Researcher: The target is a DUF3077 domain-containing protein from Pseudomonas, possibly one domain of it: MTKDEMKARLNDAIQATLESQRGGPFPARQISYSVAIGMAAAMQLCELVESEEYAQIIQRITASIEHDFAKAAEPRS

The starting design is a 68-residue minibinder: SFSLDPALEEAQREFAREPAEVQDEIERRVGADGSLSPRQKTLKVIQEMGELYLRVLARVIARQLAAA

The two are predicted to dock like this:
Amino acid sequence: MTKDEMKARLNDAIQATLESQRGGPFPARQISYSVAIGMAAAMQLCELVESEEYAQIIQRITASIEHDFAKAAEPRS
Amino acid sequence: SFSLDPALEEAQREFAREPAEVQDEIERRVGADGSLSPRQKTLKVIQEMGELYLRVLARVIARQLAAA
């Protein structure tokens, strides 16, 4: 398995992890965010991504977390 | 012989079975940090749990390599 193939597999796994709890309760989505961050850290640790790309991946995951913060602040009826 | 996908799946199963005491300890320590806003506390718990997952993944990989 090449580094490019490993990188593609980890990116797919991150996306699948984020999608697995879509529409679910926030505690379950919190777990998914944690797993996604750990997968991204594994990519950086194995040198599959450079620091700039790693930061972009983390930023995407963080944006999803902040979207959940905004959604959790919405009025409920 | 080593495949990344089975390691990721096993790590996720083991992470889901991680003792609640470890998760509670992270939440208690972060929650007691008066320098963090509630939003910062939630993000820090997520980040520390992510580091826990990475350690679980490393443990699974090492175990699979030792069995090969």
């Amino acid at each position: 398995m090449t580094k490019d193939e490993m990188k593609a597999r980890l990116n797919d796994a991150i996306q699948a992890t984020l999608e697995s709890q879509r529409g679910g309760p926030f505690p379950a989505r919190q777990i998914s965010y944690s797993v996604a961050i750990g997968m991204a850290a594994a990519m950086q640790l194995c040198e599959l991504v450079e620091s700039e790309e790693y930061a972009q991946i983390i930023q995407r995951i963080t944006a999803s977390i902040e979207h959940d913060f905004a959604k959790a602040a919405e009025p409920r009826s | 012989s080593f495949s990344l996908d089975p390691a990721l799946e096993e790590a996720q199963r083991e992470f889901a079975r991680e003792p609640a005491e470890v998760q509670d300890e992270i939440e208690r320590r972060v929650g007691a940090d008066g320098s963090l806003s509630p939003r910062q506390k939630t993000l820090k718990v997520i980040q520390e749990m992510g580091e826990l997952y990475l350690r679980v993944l490393a443990r699974v990989i090492a175990r699979q390599l030792a069995a090969a």

What does the site look like?

Modeller: It is mostly helical and largely nonpolar. On binder helix 2, Arg39, Thr42 and Leu43 cover target Phe26, Ile65 and Phe69. Binder Ile46 sits among target Gln30, Tyr33, Ser34 and Ile65, while binder Tyr53 and Leu54 follow the target helix from Val35 to Ala42. From binder helix 1, Leu4, Asp5 and Phe15 meet target Leu10, Arg9 and Val35, respectively. All structures and binding outcomes here come from computation, not experiment.

Researcher: Are the binder replacements Leu4Glu and Met49Tyr harmful or helpful to the complex?

Modeller: Neither; they are predicted to be roughly neutral. Glu4 gives up leucine's contact with target Leu10, and position 49 on helix 2 only grazes target Ser34 either way. Binder Ile61 now reaches that same leucine, which may compensate. The starting design remains the parent, the best design so far, on which each mutant is built.

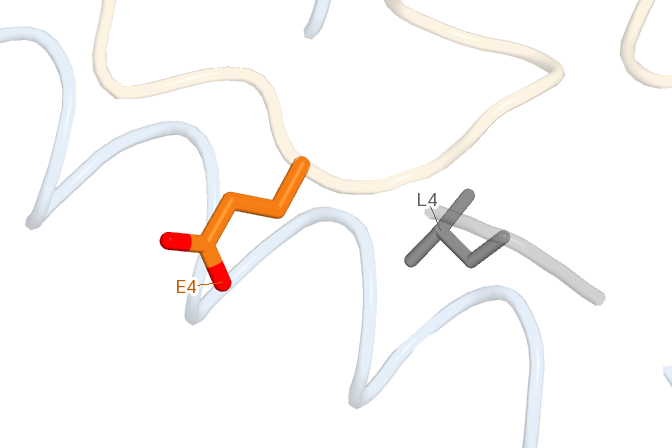
Leu4Glu, with the old binder laid onto the new pose, the old side chain gray and the new orange; target residues, otherwise blue, are too distant to appear. Throughout, dashed lines are the polar contacts of just the one model drawn; the text follows the consensus of the predictions, so the two can differ.

Researcher: Following Tyr53Met and Leu57Tyr, how does the mutant compare with the parent?

Modeller: It is predicted to bind comparably, so the parent stays. Met53 keeps target Val35 but loses Gly38 and Met39. A turn along helix 2, Leu57 only brushed target Ala42, whereas Tyr57 covers target Val35 and Met39. One ring may be standing in for the other.

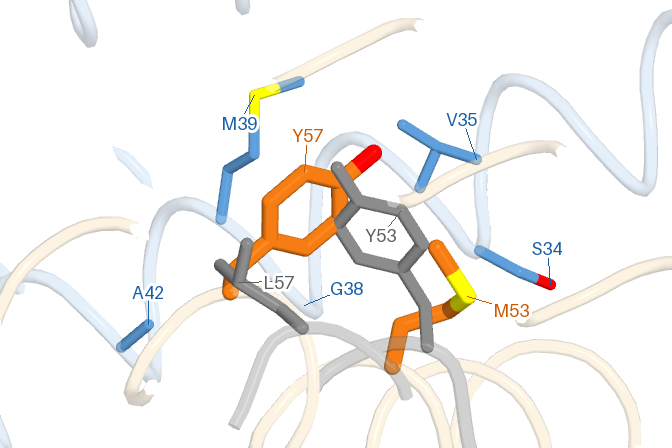
Tyr53Met and Leu57Tyr, with target Ser34, Val35, Gly38, Met39 and Ala42.

Researcher: How does Leu4Asp alone change affinity?

Modeller: Predicted affinity is about unchanged, and the parent stays. Like glutamate, the charged aspartate leaves target Leu10. The binder's Ile61, Gln64 and Leu65 pick up target Leu10, Met6 and Lys3, perhaps offsetting the loss.

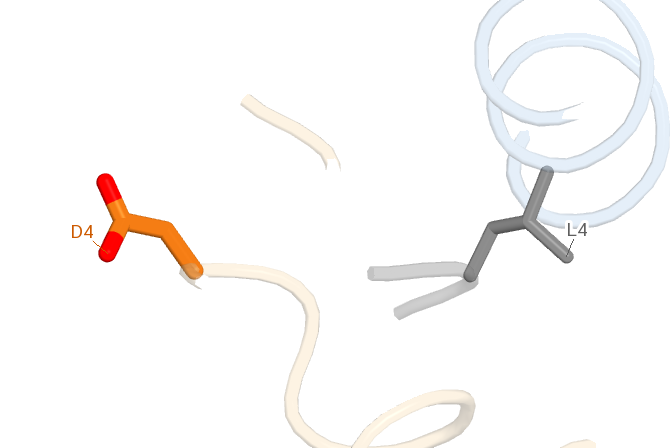
Leu4Asp, with the old binder laid onto the new pose and no target residue near enough to draw.

Researcher: True or false: Leu54Ala with Leu65Met would cost some binding.

Modeller: False; predicted binding improves, and this mutant becomes the parent. Ala54 retains target Ala41 and Ala42 and adds Gly38. Late in helix 2, Met65 reaches target Met6, where leucine had no stable partner, and binder Ala58 gains target Leu45. Alanine may let the helices sit closer, but neither replacement can be credited alone.

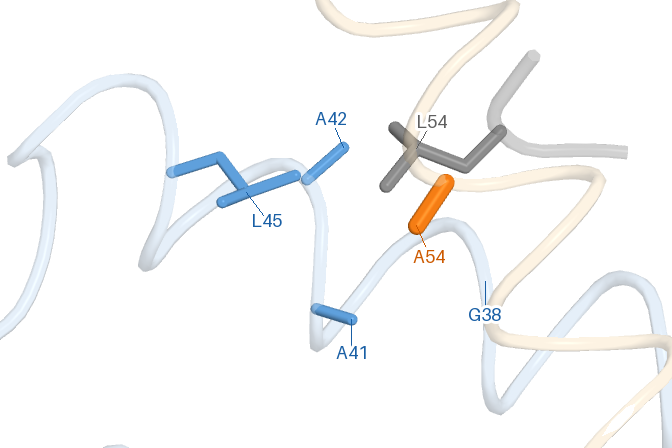
Leu54Ala, with target Gly38, Ala41, Ala42 and Leu45.

Researcher: Do Arg39Glu and Thr42Gln harm or help?

Modeller: Neither, in the prediction, so they are not kept. Both positions still touch target Phe69, although Gln42 loses target Phe26. Tolerance of a reversed charge suggests that position 39 need not be positive.

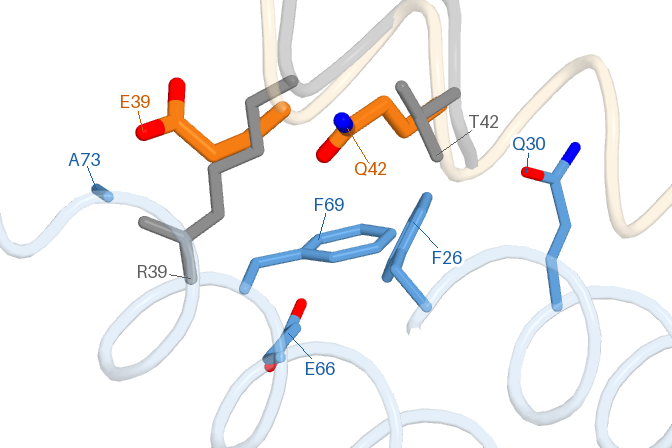
Thr42Gln and Arg39Glu, with target Phe26, Gln30, Glu66 and Phe69.

Researcher: After Val45Gln and Ala54Met, how does binding compare?

Modeller: It is computed to be comparable, and the parent stands. Position 45 on helix 2 only skims target Gln30 and Ser34 with either residue. Met54 meets target Gly38, Ala41 and Ala42 just as alanine did, so smallness does not seem essential there.

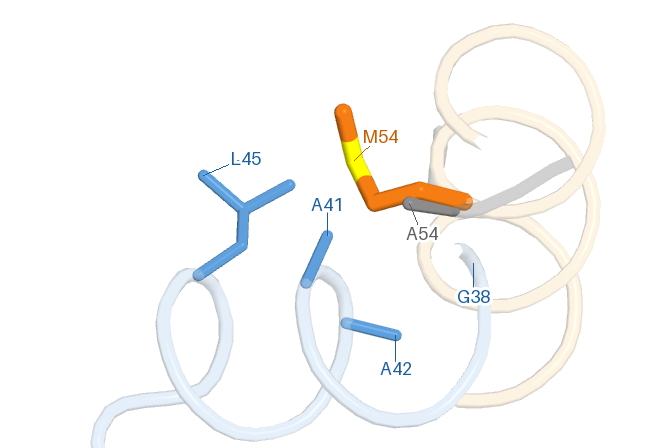
Ala54Met, with target Gly38, Ala41, Ala42 and Leu45.

Researcher: What do Phe2Ile and Gly50Leu do to affinity?

Modeller: They lower predicted affinity sharply and are dropped. In the parent, loop residue Phe2 rests on target Met1 and Met6, while Gly50 on helix 2 lightly touches target Ser34, Ile37 and Gly38. The mutant cannot be placed reliably, so its contacts are unknown. Leucine may wedge the helices apart, though losing the phenylalanine could also matter.

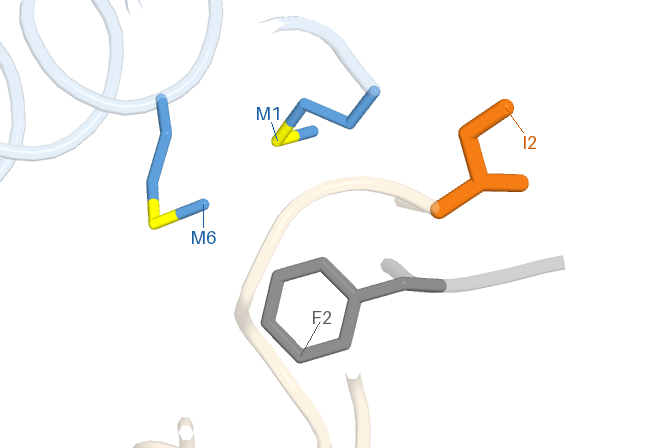
Phe2Ile, with the mutant laid onto the parent's pose beside target Met1 and Met6.

Researcher: True or false: Ala58Leu would sacrifice some binding.

Modeller: False; it is predicted to gain binding and is carried forward. On helix 2, alanine reached only target Leu45, whereas leucine spans target Ala42 and Leu45. The larger hydrophobic side chain probably covers this nonpolar patch better, despite losses elsewhere, including binder Met65 against target Met6.

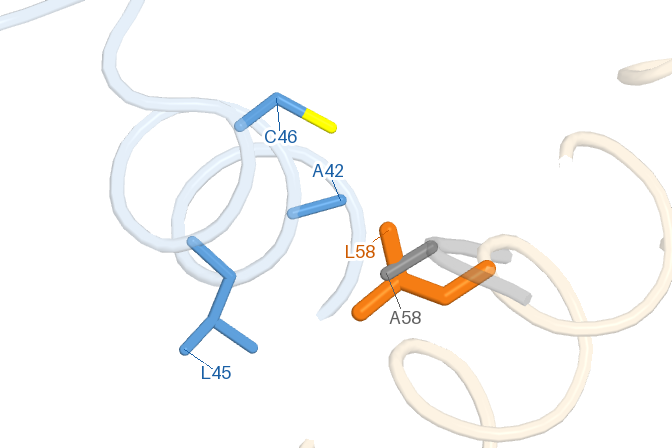
Ala58Leu, with target Ala42, Leu45 and Cys46.

Researcher: Is Asp5Pro with Arg39Leu harmful or helpful?

Modeller: Roughly neutral as modelled, so the parent stays. Pro5 forfeits the salt bridge to target Arg9. Leu39 loses arginine's hydrogen bond to the backbone of target Phe69, but lies against that residue and target Glu66. Such polar links may add little because water competes for them.

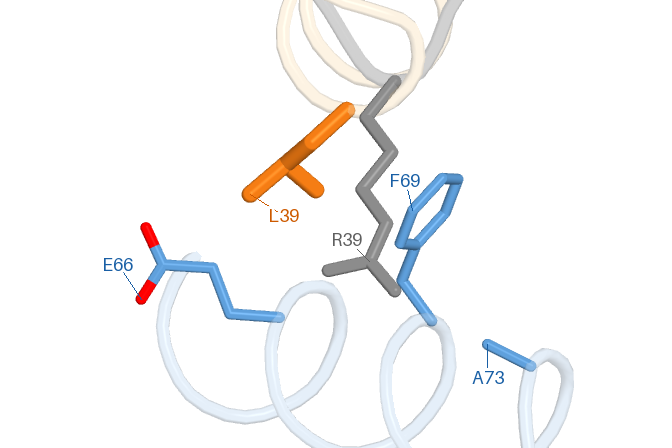
Arg39Leu, with target Glu66, Phe69 and Ala73.

Researcher: With Met49Phe and Gly50Ala, how does the mutant compare with the parent?

Modeller: It is predicted to bind worse and is set aside. Phe49, like methionine, hardly reaches target Ser34. Ala50 presses on target Ser34 and Ile37, which glycine only brushed. More contact can mean crowding, and since the Leu50 mutant also suffers, position 50 is the likelier cause, though neither mutant isolates it.

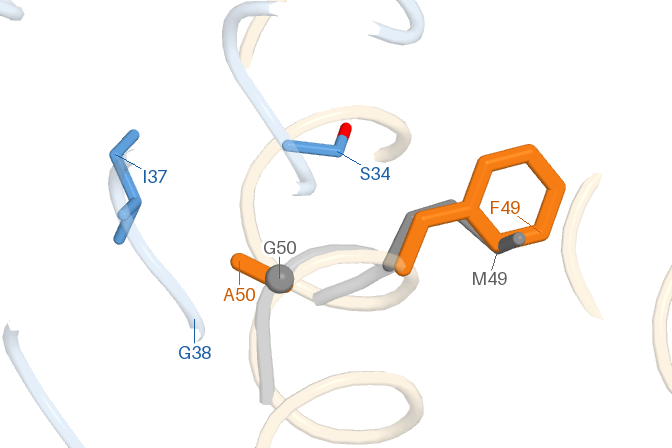
Gly50Ala and Met49Phe, with target Ser34, Ile37 and Gly38.

Researcher: How do Gln12Asn and Pro19Leu change affinity?

Modeller: They are expected to raise it, and both join the parent. Neither helix 1 position had a lasting contact before. Now Asn12 grazes target Val35 and Leu19 lies against target Ile31. Binder Gln23 gains a hydrogen bond to target Gln30, binder Met49 settles against that glutamine, and binder Arg39 forms a salt bridge with target Glu66. A wider hydrophobic interface is a plausible reason, but the two replacements cannot be separated.

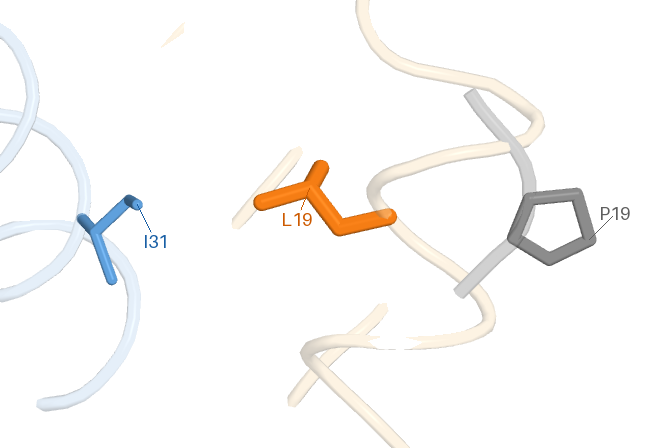
Pro19Leu beside target Ile31, with the old binder laid onto the new pose.

Researcher: True or false: Ile46Tyr would weaken binding.

Modeller: True, predicted binding falls, so isoleucine stays. Tyrosine keeps target Tyr33 and Ile65 and adds Gln30, but the backbone hydrogen bond with target Ser34 disappears. Binder Thr42 also loses target Phe26, and binder Leu57 loses target Met39 and Ala42. The ring seems too bulky to let helix 2 seat as before.

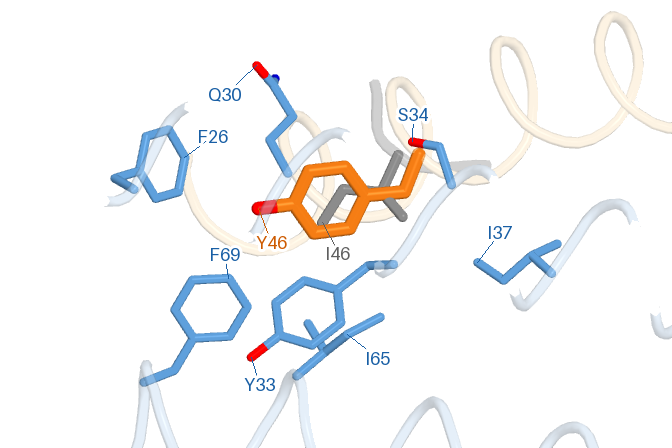
Ile46Tyr, with target Phe26, Gln30, Tyr33, Ser34 and Ile65.

Researcher: Do Arg39His and Tyr53Leu help or harm the complex?

Modeller: They are predicted to harm it greatly and are rejected. His39 keeps target Phe69 but loses the bridge to Glu66. Leu53 keeps target Val35 but loses Gly38 and Met39. The binder shifts, and its Phe2 leaves target Met1 and Met6. Position 39 tolerates other residues, so I suspect the missing tyrosine. Unlike the Met53 mutant, this one has no Tyr57 to cover for it.

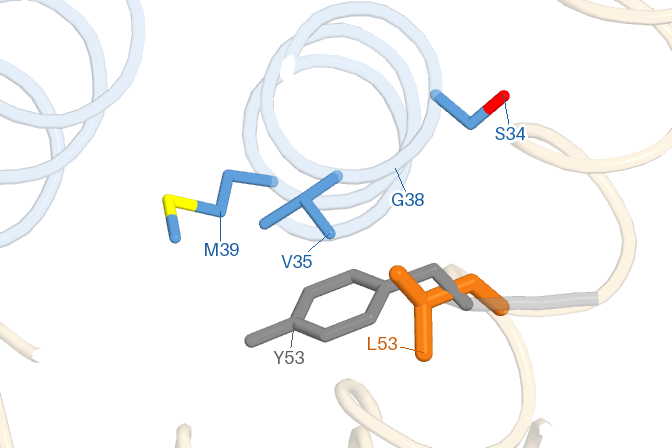
Tyr53Leu, with target Ser34, Val35, Gly38 and Met39.

Researcher: Following Ser3Phe and Leu4Met, how does binding compare?

Modeller: It is modelled as similar, and neither is kept. Loop position 3 only skims target Met1, even as phenylalanine. Met4 retains leucine's contacts with target Met1, Arg9 and Leu10 and adds Met6, without evident benefit.

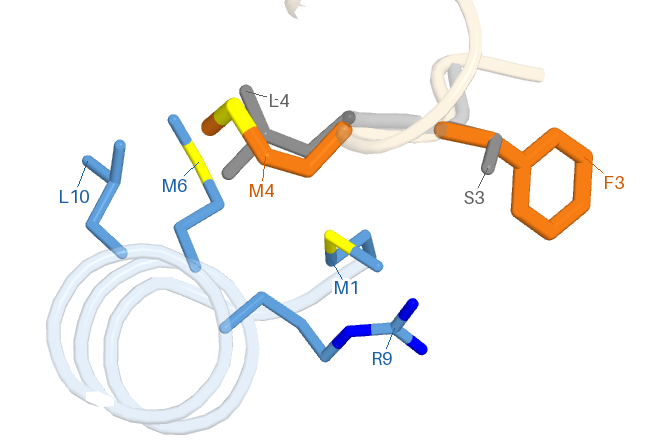
Leu4Met and Ser3Phe, with target Met1, Met6, Arg9 and Leu10.

Researcher: How do Thr42Tyr and Met49Ser affect affinity?

Modeller: They leave predicted affinity about level, so the parent stands. Tyr42 keeps target Phe26 and Phe69, adds Ile65 and hydrogen-bonds to target Asp68. Methionine at 49 lay against target Gln30, Ile31 and Ser34, while the short serine scarcely reaches the last. Gain and loss may cancel, or both may be small.

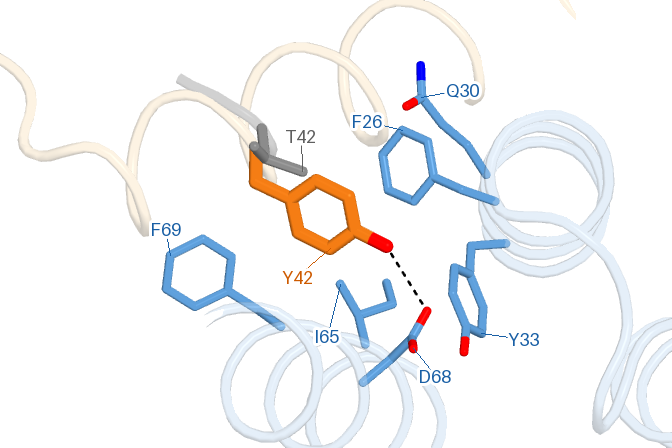
Thr42Tyr, with target Phe26, Ile65, Asp68 and Phe69.

Researcher: True or false: Thr42Tyr paired with Met65Tyr would cost binding.

Modeller: False; computed binding is retained, and the parent is unchanged. Tyr42 again adds target Ile65, this time without the hydrogen bond, while Tyr65 loses methionine's contact with target Met6. A ring evidently fits at 42, but neither pairing shows an advantage.

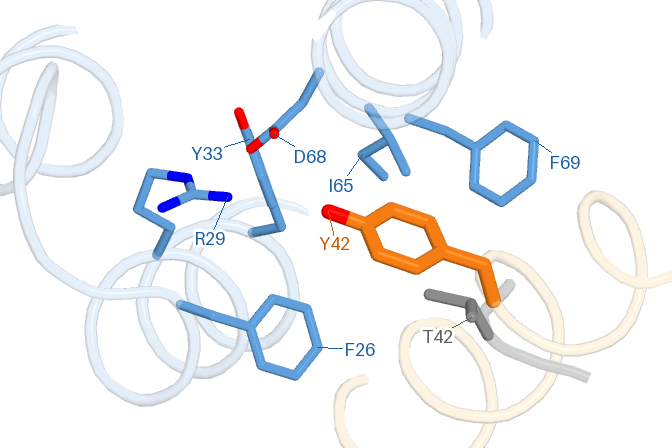
Thr42Tyr, with target Phe26, Arg29, Tyr33, Ile65, Asp68 and Phe69.

Researcher: Is Arg39Asn alone harmful or helpful?

Modeller: Neither, by prediction, and arginine stays. Asparagine still touches target Phe69 but cannot form the salt bridge with target Glu66. That bridge appears dispensable, which strengthens the case against Leu53 in the His39 mutant.

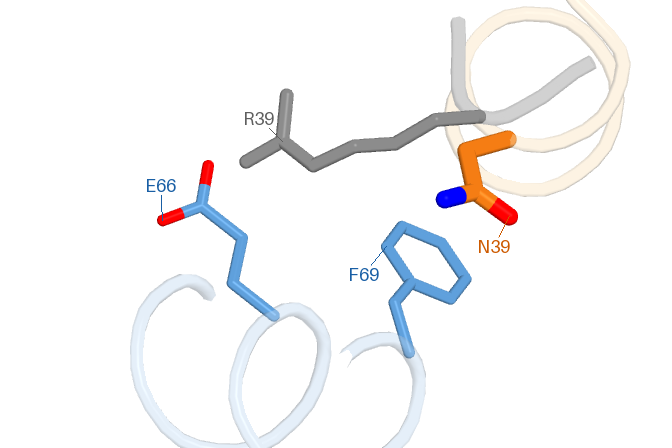
Arg39Asn, with target Glu66 and Phe69.

Researcher: After Met49Tyr alone, how does the mutant compare with the parent?

Modeller: It is expected to bind comparably and is not adopted. Tyrosine holds target Ile31 but gives up Gln30 and Ser34, and binder Gln23 loses its hydrogen bond to target Gln30. Those contacts seem to contribute little.

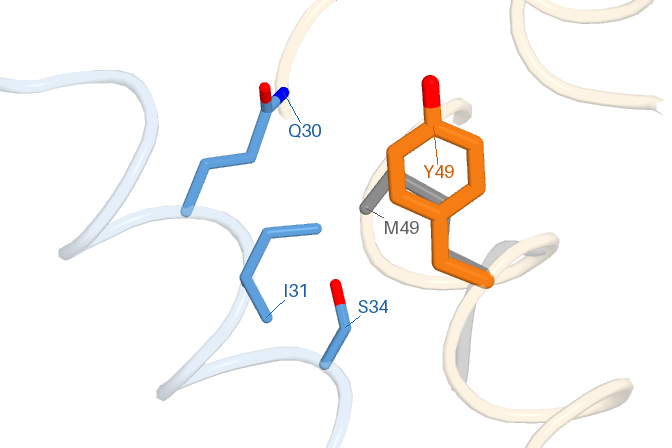
Met49Tyr, with target Gln30, Ile31 and Ser34.

Researcher: Which design ranks best overall?

Modeller: The one carrying Gln12Asn, Pro19Leu, Leu54Ala, Ala58Leu and Leu65Met. It is predicted to bind far better than the start, with a confidently modelled interface. Its sequence is: SFSLDPALEEANREFARELAEVQDEIERRVGADGSLSPRQKTLKVIQEMGELYARVLLRVIARQMAAA

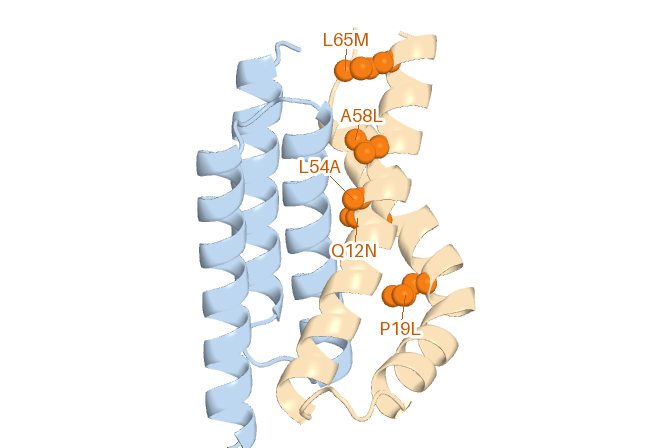
The final complex, with the target pale blue, the binder pale orange and side chains that differ from the start as orange spheres.

Researcher: What does this target want from a binder?

Modeller: The predictions favor a closely fitted, mostly hydrophobic face on helix 2. That means isoleucine at 46 against target Tyr33 and Ile65, probably glycine at 50 where the helices approach, tyrosine at 53 across target Val35, Gly38 and Met39, and leucine at 58 on target Ala42 and Leu45. Single replacements support the choices at 46 and 58, while those at 50 and 53 are inferred from pairs. Also favored, as pairs, are binder Ala54 with Met65, and Asn12 with Leu19, which extends the nonpolar contact to target Ile31.

Binder positions 4, 39, 42 and 49 accept varied side chains, and the salt bridges seem optional. The predictions argue against a bulky ring at 46, enlarging Gly50, or removing Tyr53 with nothing nearby to cover its patch.